How can one antibody surface suit a site that mixes oily side chains, charges of both signs and exposed backbone? That is the problem posed by this steroid delta-isomerase from Burkholderiaceae. Nonpolar groups benefit from burial, whereas polar groups need new partners for the water they give up.

The target sequence is: MPQGPDSAAMKATLLAYVERFNAGDAEGVAALYADDATVEDPVGTQPIVGKPAILAFYQHATALGARLEVVAPPRGSHGNAAALTFAVHARLEGRPARIDVTDIMTFGDDGKIRSMRAHWGPDDVHFV

The starting antibody Fv is: VH: QVQLVQSGAEVKKPGASVKVSCKAFGYTFTDDFIHWVRQAPGQGLEWVGWIDPEDGETRYAQKFQGRVTMTRDTSISTAYMELSRLRSDDTAVYYCARSDVEEDELTQSWGQGTMVTVSS VL: DIQMTQSPSSVSASVGDRVTIACQASQYIFFFVNWYQQRPGKAPQLLIYKASSLASGVPSRFSGSGSGTDFTLTINSLQPEDFATYYCQQAYGDTSTFGGGTKLEIK

Co-folded model of the target and the binder:
């Protein structure tokens, strides 16, 4: 089995992801990813591949002023995967909205995110 | 029944301003954003902006920044769009529209449209 | 502003045909796309929201799909009343943008 970071280190990376996103630090978010990482957001869509495309994705998301609220403590594992459950506070057609999301991330032995898969469907989108 | 009723057609000269009204019926006016969309003759739809009638917050398409002002009067459930420094390519039908989002279901109402003609 | 590129600009089809209209966003917008039908001389009418959800009263022959940057509207078993112009609209964030439109002509 490929060795990944320990469970506590993965949880710390998930929380750093939230902190950097909420600070508008798209470059800091992208830096958590491996160079050839993938983002599937939401699951079932065409993956975003590679750090330049991932950076662009987070630049757009943070520029729109979306904010992440952790709603359950992050979960680690006995392997190279960890989960984060949170709400996205964003605007859709200018109106405040909440998207209920669980991210599953996998990690390489260098501690970088190798893949991120965001679980949310159309029924997880709510206007406030 | 939800209905949006717009003011009548306008003919303006280049350089003038126009103010189009959109009166809402059949729902609580401050609950939903009012969007403005225009369409030049024979052309496609073009989003102009929105206003939140609750607090008057607005957003405009980049193309219209500095020339458009959206306002509302909550006492008469009416939204307004004013476009200044008119030019001939502002000739279009201007629509107001609102989206009602209840239980994650989207429904929409559109006004009948207001023709604004800009000619010398 | 996010650009929405719609294709084709026009299509001719017969009653009973299947028609597919495409829309491509200039950046990732998840599935926040609406589709509209506009008949001559009328205001647009919402057909599809959130890429694939049918608006109330829309016949099941209309369907939408796609995510990210590539979206489609499909009309199965085209009817005479479906001749109209169709628009996609991105609905992500603070602003909005329409595609250029697709005129559907019935033979």
């Amino acid at each position: 089995m490929p060795q990944g970071p320990d469970s506590a280190a993965m949880k710390a990376t998930l929380l750093a992801y939230v902190e950097r996103f909420n600070a508008g630090d798209a470059e800091g978010v992208a830096a958590l990813y491996a160079d050839d990482a993938t983002v599937e957001d939401p699951v079932g869509t065409q993956p975003i591949v590679g750090k330049p495309a991932i950076l662009a994705f987070y630049q757009h998301a943070t520029a729109l002023g979306a904010r992440l609220e952790v709603v359950a403590p992050p979960r680690g594992s006995h392997g190279n995967a960890a989960a984060l459950t949170f709400a996205v506070h964003a605007r859709l057609e200018g109106r405040p909205a909440r998207i209920d999301v669980t991210d599953i991330m996998t990690f390489g032995d260098d501690g970088k995110i190798r893949s991120m898969r965001a679980h949310w469907g159309p029924d997880d989108v709510h206007f406030v | 029944q939800v209905q949006l009723v717009q003011s009548g057609a306008e003919v303006k000269k280049p350089g003038a301003s126009v103010k189009v009204s959109c009166k809402a019926f059949g729902y609580t006016f401050t609950d939903d954003f009012i969007h403005w969309v225009r369409q030049a003759p024979g052309q496609g739809l073009e989003w102009v902006g929105w206003i939140d009638p609750e607090d008057g917050e607005t957003r405009y398409a980049q193309k219209f920044q500095g020339r458009v002002t959206m306002t509302r009067d909550t006492s008469i459930s009416t939204a307004y769009m004013e476009l200044s420094r008119l030019r001939s390519d502002d000739t279009a039908v201007y629509y107001c529209a609102r989206s009602d989002v209840e239980e994650d279901e989207l429904t929409q109402s559109w006004g009948q449209g207001t023709m604004v003609t800009v000619s010398s | 502003d996010i650009q929405m590129t719609q294709s084709p600009s026009s299509v001719s089809a017969s009653v009973g045909d299947r028609v597919t209209i495409a829309c491509q966003a200039s950046q990732y917008i998840f599935f926040f796309v609406n589709w509209y039908q506009q008949r001559p001389g009328k205001a647009p009418q919402l057909l599809i929201y959130k890429a694939s959800s049918l608006a109330s009263g829309v016949p099941s022959r209309f369907s939408g799909s796609g995510s990210g940057t590539d979206f489609t509207l499909t009309i199965n078993s085209l009817q005479p009343e479906d001749f109209a112009t169709y628009y996609c609209q991105q609905a992500y964030g603070d602003t909005s943008t329409f595609g250029g439109g697709t005129k559907l002509e019935i033979k």

Binder residues carry H: for the heavy chain or L: for the light chain, and target residues have no prefix. Numbering is sequential along each chain. All structures, and all verdicts on whether a mutation strengthens, weakens or maintains binding, are computed rather than measured. Each round is compared with the template, the best design so far.

## Round 1: H:S99I

Does H:S99I, in CDR-H3, undermine what the starting design does well?

No, it is predicted to build on it, and the mutant becomes the template. Serine's backbone hydrogen bond with R95 gives way to isoleucine packing against E93. H:L106 also reaches E93, while L:G93 loses its backbone bond to that residue. Closer packing around E93 probably outweighs the lost bonds.

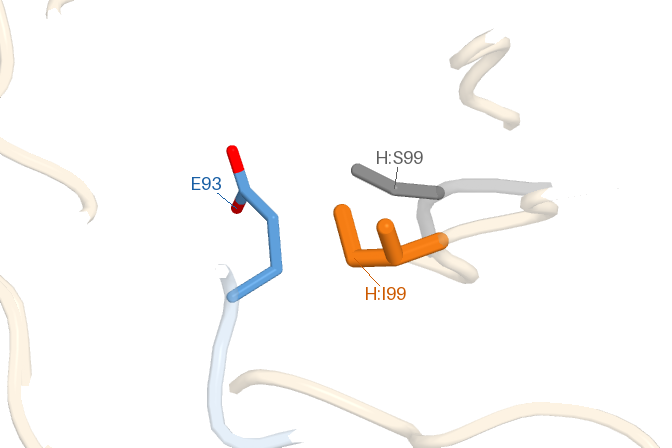
H:S99I beside E93, with the old side chain gray, the new one orange and the target blue. Here and below, any dashes link polar atoms that lie close in one sampled model; a bond that most other predictions lack is treated as absent in the text.

## Round 2: L:A91L

Is L:A91L, in CDR-L3, a favourable change?

No, the prediction is strongly unfavourable. Leucine keeps alanine's backbone bond and packing with E93, but H:L106 and L:N34 lose their contacts there, and H:V101 leaves R95. Although L:G93 regains its bond to E93, the larger side chain seems to crowd its neighbours.

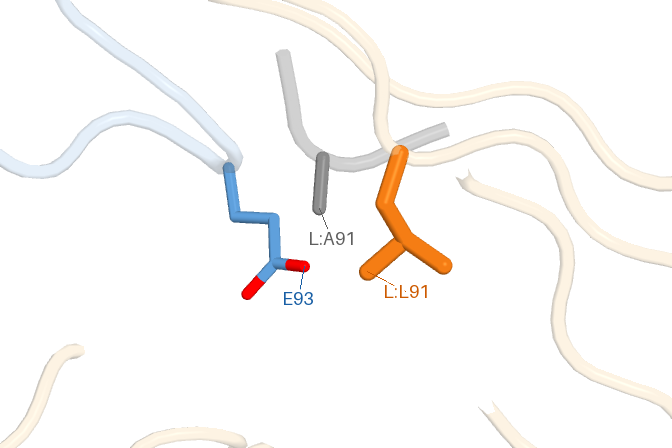
L:A91L beside E93.

## Round 3: H:F33D

Does H:F33D, in CDR-H1, gain or lose affinity?

Neither: predicted affinity is about the same, so the template stands. Phenylalanine's packing against G94 and R95 is exchanged for a salt bridge to R91. H:H35 engages G94 and H:W50 shifts from G94 to R91, but H:E57 loses its R91 bridge and H:D31 its R95 bond. Gains and losses appear to cancel.

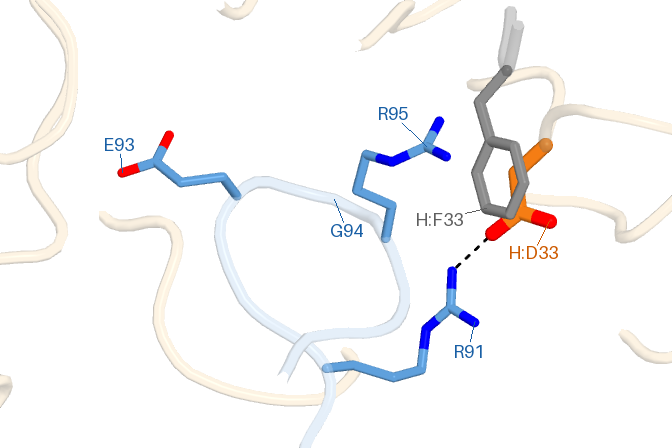
H:F33D with R91, E93, G94 and R95.

## Round 4: H:F33E

Does H:F33E weaken the template's hold on the target?

Yes, modelled binding is weaker. Glutamate rests against R95, and H:I99 gains a backbone bond there, but phenylalanine's contact with G94 is gone. Unlike aspartate, glutamate forms no bridge to R91, which may leave the loss of the ring uncompensated.

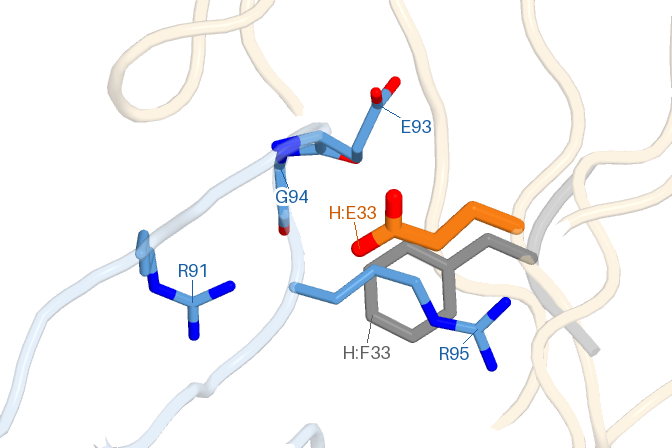
H:F33E with R91, E93, G94 and R95.

## Round 5: L:F32V

Would you call L:F32V, in CDR-L1, favourable for binding?

No, it is computed to be very unfavourable. Phenylalanine spans L92, W120 and V125, whereas valine reaches only L92. Nearby, L:Y28 loses its bond to T45, and L:F30 parts from D41 and F57. The ring likely both fills a hydrophobic patch and steadies its own loop.

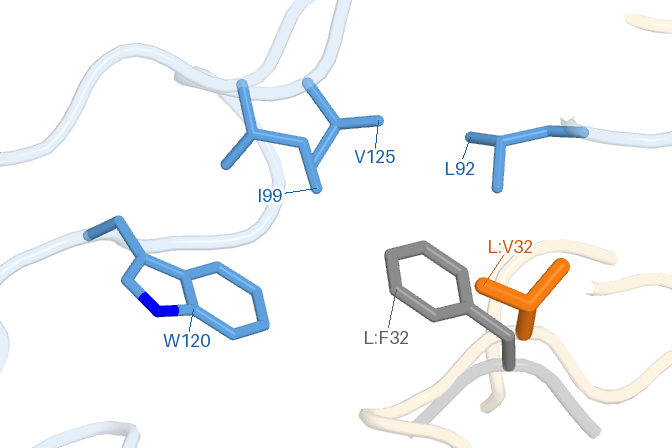
L:F32V among L92, I99, W120 and V125.

## Round 6: H:I99F

Does affinity rise or fall with H:I99F?

It is expected to stay about level, and isoleucine is retained. Phenylalanine lies against E93 as isoleucine does, though H:L106 loses that contact. Either hydrophobic side chain seems to serve, with no reward for extra bulk.

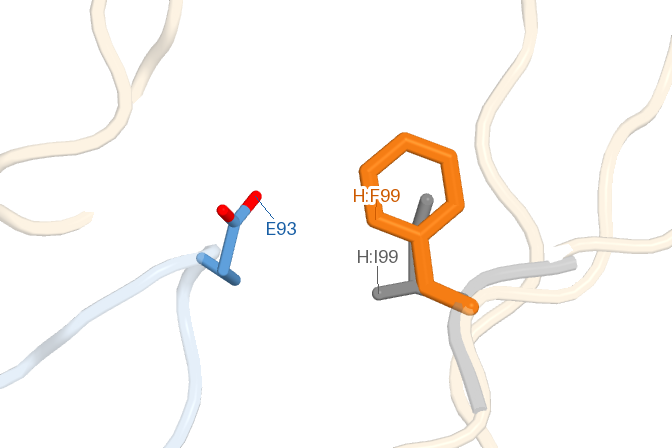
H:I99F beside E93.

## Round 7: H:W50H and L:G93T

Do H:W50H in CDR-H2 and L:G93T in CDR-L3 together undermine the template?

Yes, predicted binding falls sharply. Histidine preserves tryptophan's contact with G94. Threonine touches L64 but lacks glycine's backbone bonds to R91 and G94, and H:V101 leaves R95. Broken backbone pairing is a plausible cause, but the two mutations cannot be judged separately.

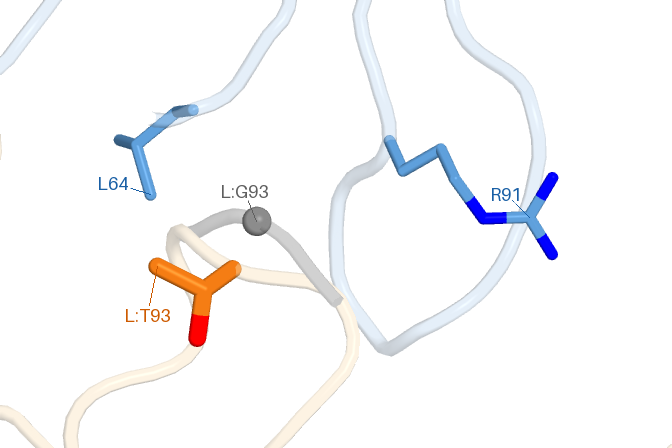
L:G93T with L64 and R91.

## Round 8: H:E57D

Is H:E57D, in CDR-H2, a helpful mutation?

No, it is predicted to harm binding. Glutamate forms a salt bridge with R91, while aspartate makes no lasting contact with the target. The charge is the same, but a side chain one methylene shorter apparently cannot deliver it.

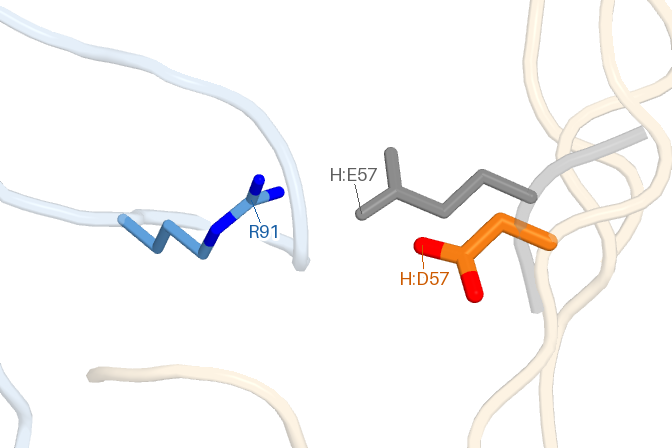
H:E57D with R91.

## Round 9: H:V101I and L:F32Q

Does pairing H:V101I in CDR-H3 with L:F32Q gain or lose affinity?

The pair loses computed affinity. Isoleucine adds E93 to valine's contacts with R95 and F127. Glutamine keeps L92 but gives up W120 and V125, and L:K50 loses its bond to the P122 backbone. The resemblance to round 5 suggests that the missing ring matters, though neither mutation is tested alone.

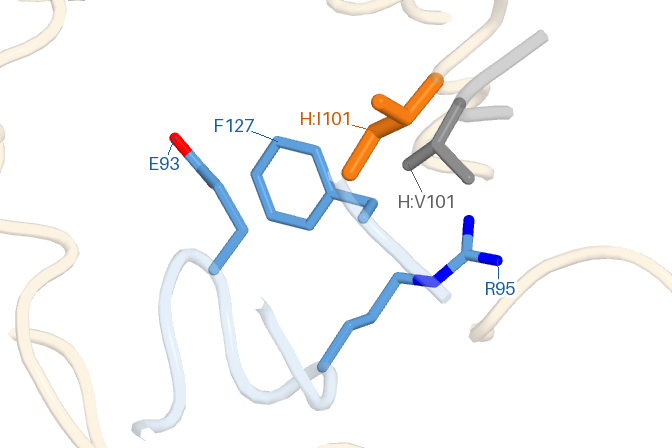
H:V101I with E93, R95 and F127.

## Round 10: L:F30Y

Does L:F30Y, in CDR-L1, undercut the template?

Yes, it is expected to bind less well. Tyrosine retains the contacts with D41, F57 and W120 and adds P42. However, L:F31 loses P42, and L:K50 no longer bonds to P122. Making room for the hydroxyl may unsettle these neighbours.

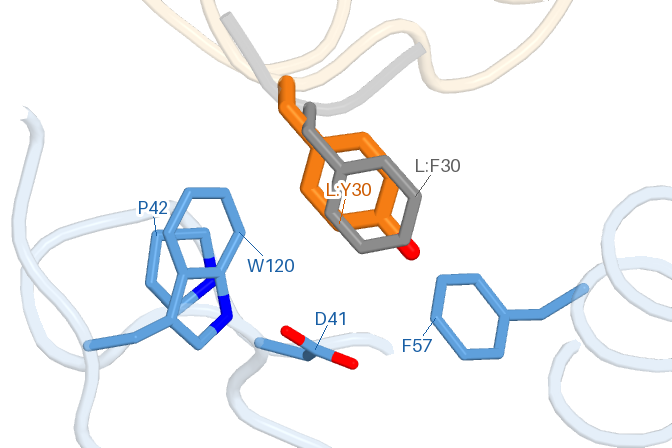
L:F30Y among D41, P42, F57 and W120.

## Round 11: L:D94R

Could L:D94R, in CDR-L3, be a favourable change?

No, it is modelled as highly unfavourable. Aspartate lies against R91, and arginine puts a positive charge beside that positive side chain. The H:E57 bridge to R91 also breaks. Repulsion is the likely cause, even though H:R59 is no longer close to R91.

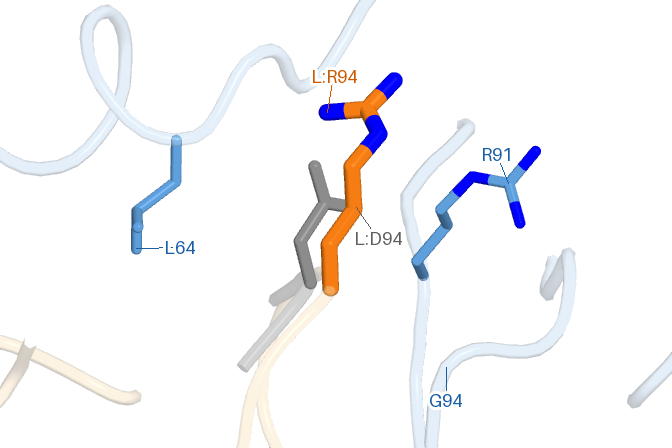
L:D94R with L64, R91 and G94.

## Round 12: L:Y92I

Does L:Y92I, in CDR-L3, raise or lower affinity?

It raises predicted affinity and joins H:S99I in the template. Both tyrosine and isoleucine sit against L64 and L92, so the contacts alone do not explain the gain. A compact aliphatic side chain may simply fit these leucines better.

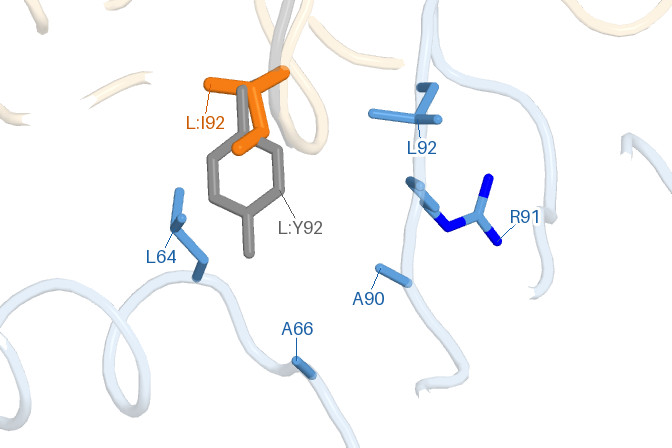
L:Y92I with L64, A66, A90, R91 and L92.

## Round 13: L:G93F

Does L:G93F undermine what the new template does well?

Yes, computed binding weakens. Phenylalanine keeps glycine's backbone bond to R91, adds one to G94, and touches L64, A66, A90 and R91. Meanwhile, L:I92 loses L64. The ring may displace its neighbour or strain the loop, so more contact need not mean a better fit.

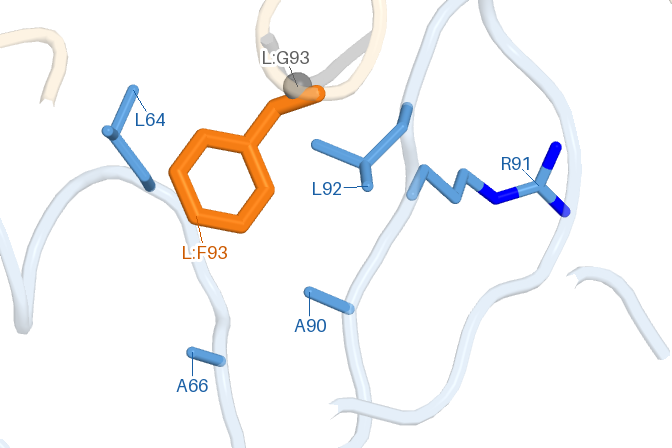
L:G93F with L64, A66, A90, R91 and L92.

## Round 14: L:I92T

Is L:I92T favourable for binding?

No, the prediction is unfavourable. Isoleucine nestles against L64 and L92, whereas threonine only grazes them and R91. Both side chains branch at the beta carbon, so the difference probably lies in threonine's smaller size and greater polarity.

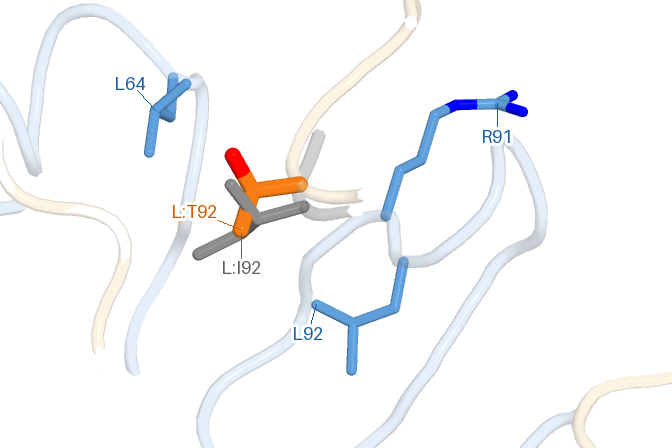
L:I92T with L64, R91 and L92.

## Round 15: L:Q27G

Does L:Q27G, in CDR-L1, gain or lose affinity?

Neither: modelled affinity is roughly conserved, and the template keeps glutamine. Its hydrogen bond and packing with H60 dwindle to a faint touch with glycine. Elsewhere, H:H35 meets E93 and H:W50 meets R91, while L:A91 stops packing against E93. The H60 contact seems either minor or offset by these shifts.

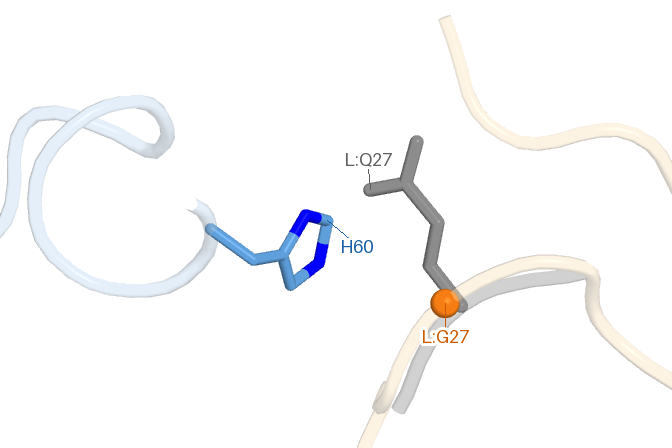
L:Q27G beside H60.

## Round 16: H:L106P and L:G93F

Do H:L106P in CDR-H3 and L:G93F together weaken the template?

Yes, the predicted loss is large. Proline abandons leucine's contact with E93. Phenylalanine adds packing with L64 and backbone bonds to E93 and G94, but L:I92 loses both L64 and L92. The bond to H126 passes from H:D104 to H:E103. Since L:G93F alone costs less, proline probably adds to the damage.

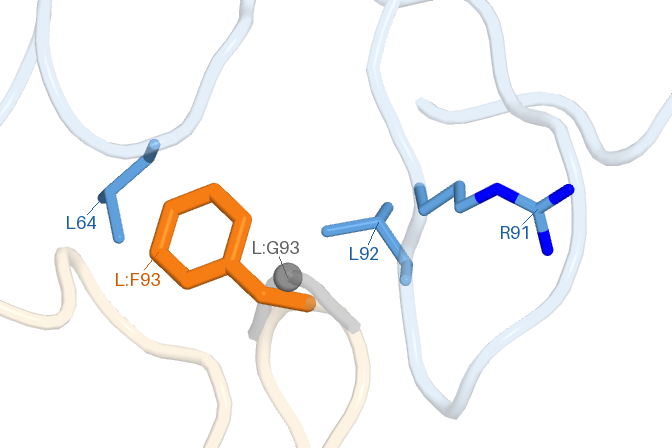
L:G93F with L64, R91 and L92.

## Round 17: H:L106R and L:K50F

Is H:L106R, combined with L:K50F in CDR-L2, a favourable change?

Yes, it is predicted to be favourable, and both mutations enter the template. Arginine replaces leucine's packing against E93 with a salt bridge. Phenylalanine trades lysine's bond to the P122 backbone for nonpolar contact with P122 and V125. Together these appear to outweigh the lost contacts of H:D104 with H126, L:N34 with E93 and L:I92 with L92, though each mutation's share is unknown.

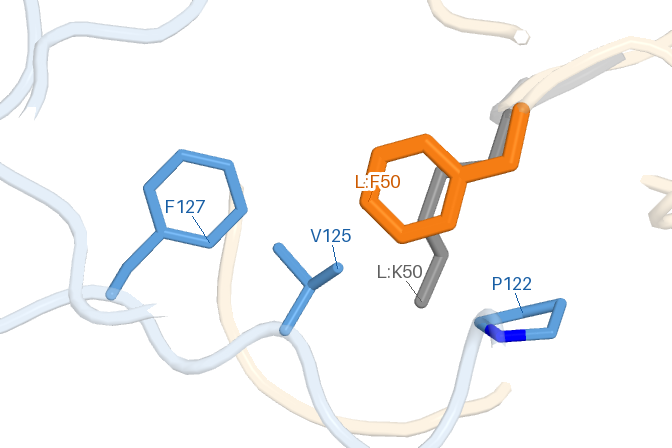
L:K50F with P122, V125 and F127.

## What the target wants

The best design carries H:S99I, H:L106R, L:K50F and L:Y92I. It is predicted to bind far better than the start, and its interface is modelled with confidence.

Its sequence is: VH: QVQLVQSGAEVKKPGASVKVSCKAFGYTFTDDFIHWVRQAPGQGLEWVGWIDPEDGETRYAQKFQGRVTMTRDTSISTAYMELSRLRSDDTAVYYCARIDVEEDERTQSWGQGTMVTVSS VL: DIQMTQSPSSVSASVGDRVTIACQASQYIFFFVNWYQQRPGKAPQLLIYFASSLASGVPSRFSGSGSGTDFTLTINSLQPEDFATYYCQQAIGDTSTFGGGTKLEIK

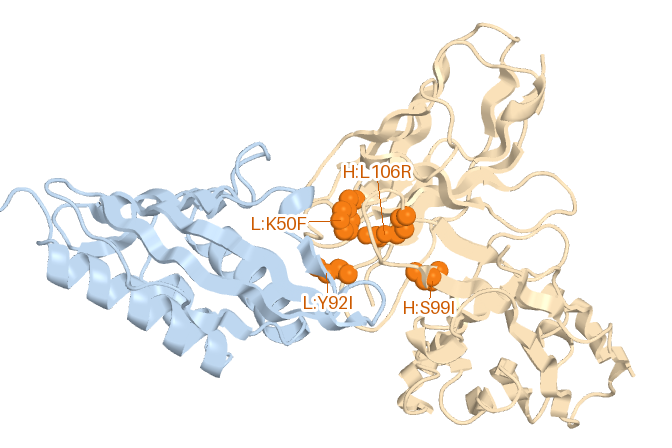
The final complex, with the target pale blue, the binder pale orange and the mutated side chains as orange spheres.

Over the hydrophobic surface around F57, W120, P122 and V125, the predictions favour aromatic side chains. Phenylalanine is preferred at L:32 and L:30, alongside the unvaried L:Y28 and L:F31, and the best design adds L:F50. Against L64, isoleucine at L:92 does better than tyrosine or threonine.

Along the stretch from R91 to R95, they favour complementary charges with enough reach: H:E57 and L:D94 for R91, the unvaried H:D32 for R95, and H:R106, tested only with L:K50F, for E93. Small residues at L:91 and L:93 suit backbone pairing with this stretch. A hydrophobic residue is favoured at H:99, although its direct contact with E93 does not persist in the final model.

H:33 tolerates aspartate but not glutamate, and L:27 tolerates glycine. The predictions argue against enlarging L:A91 or L:G93, removing the L:F32 ring, adding a hydroxyl to L:F30, shortening H:E57, placing a positive charge at L:94 and, probably, putting proline at H:106.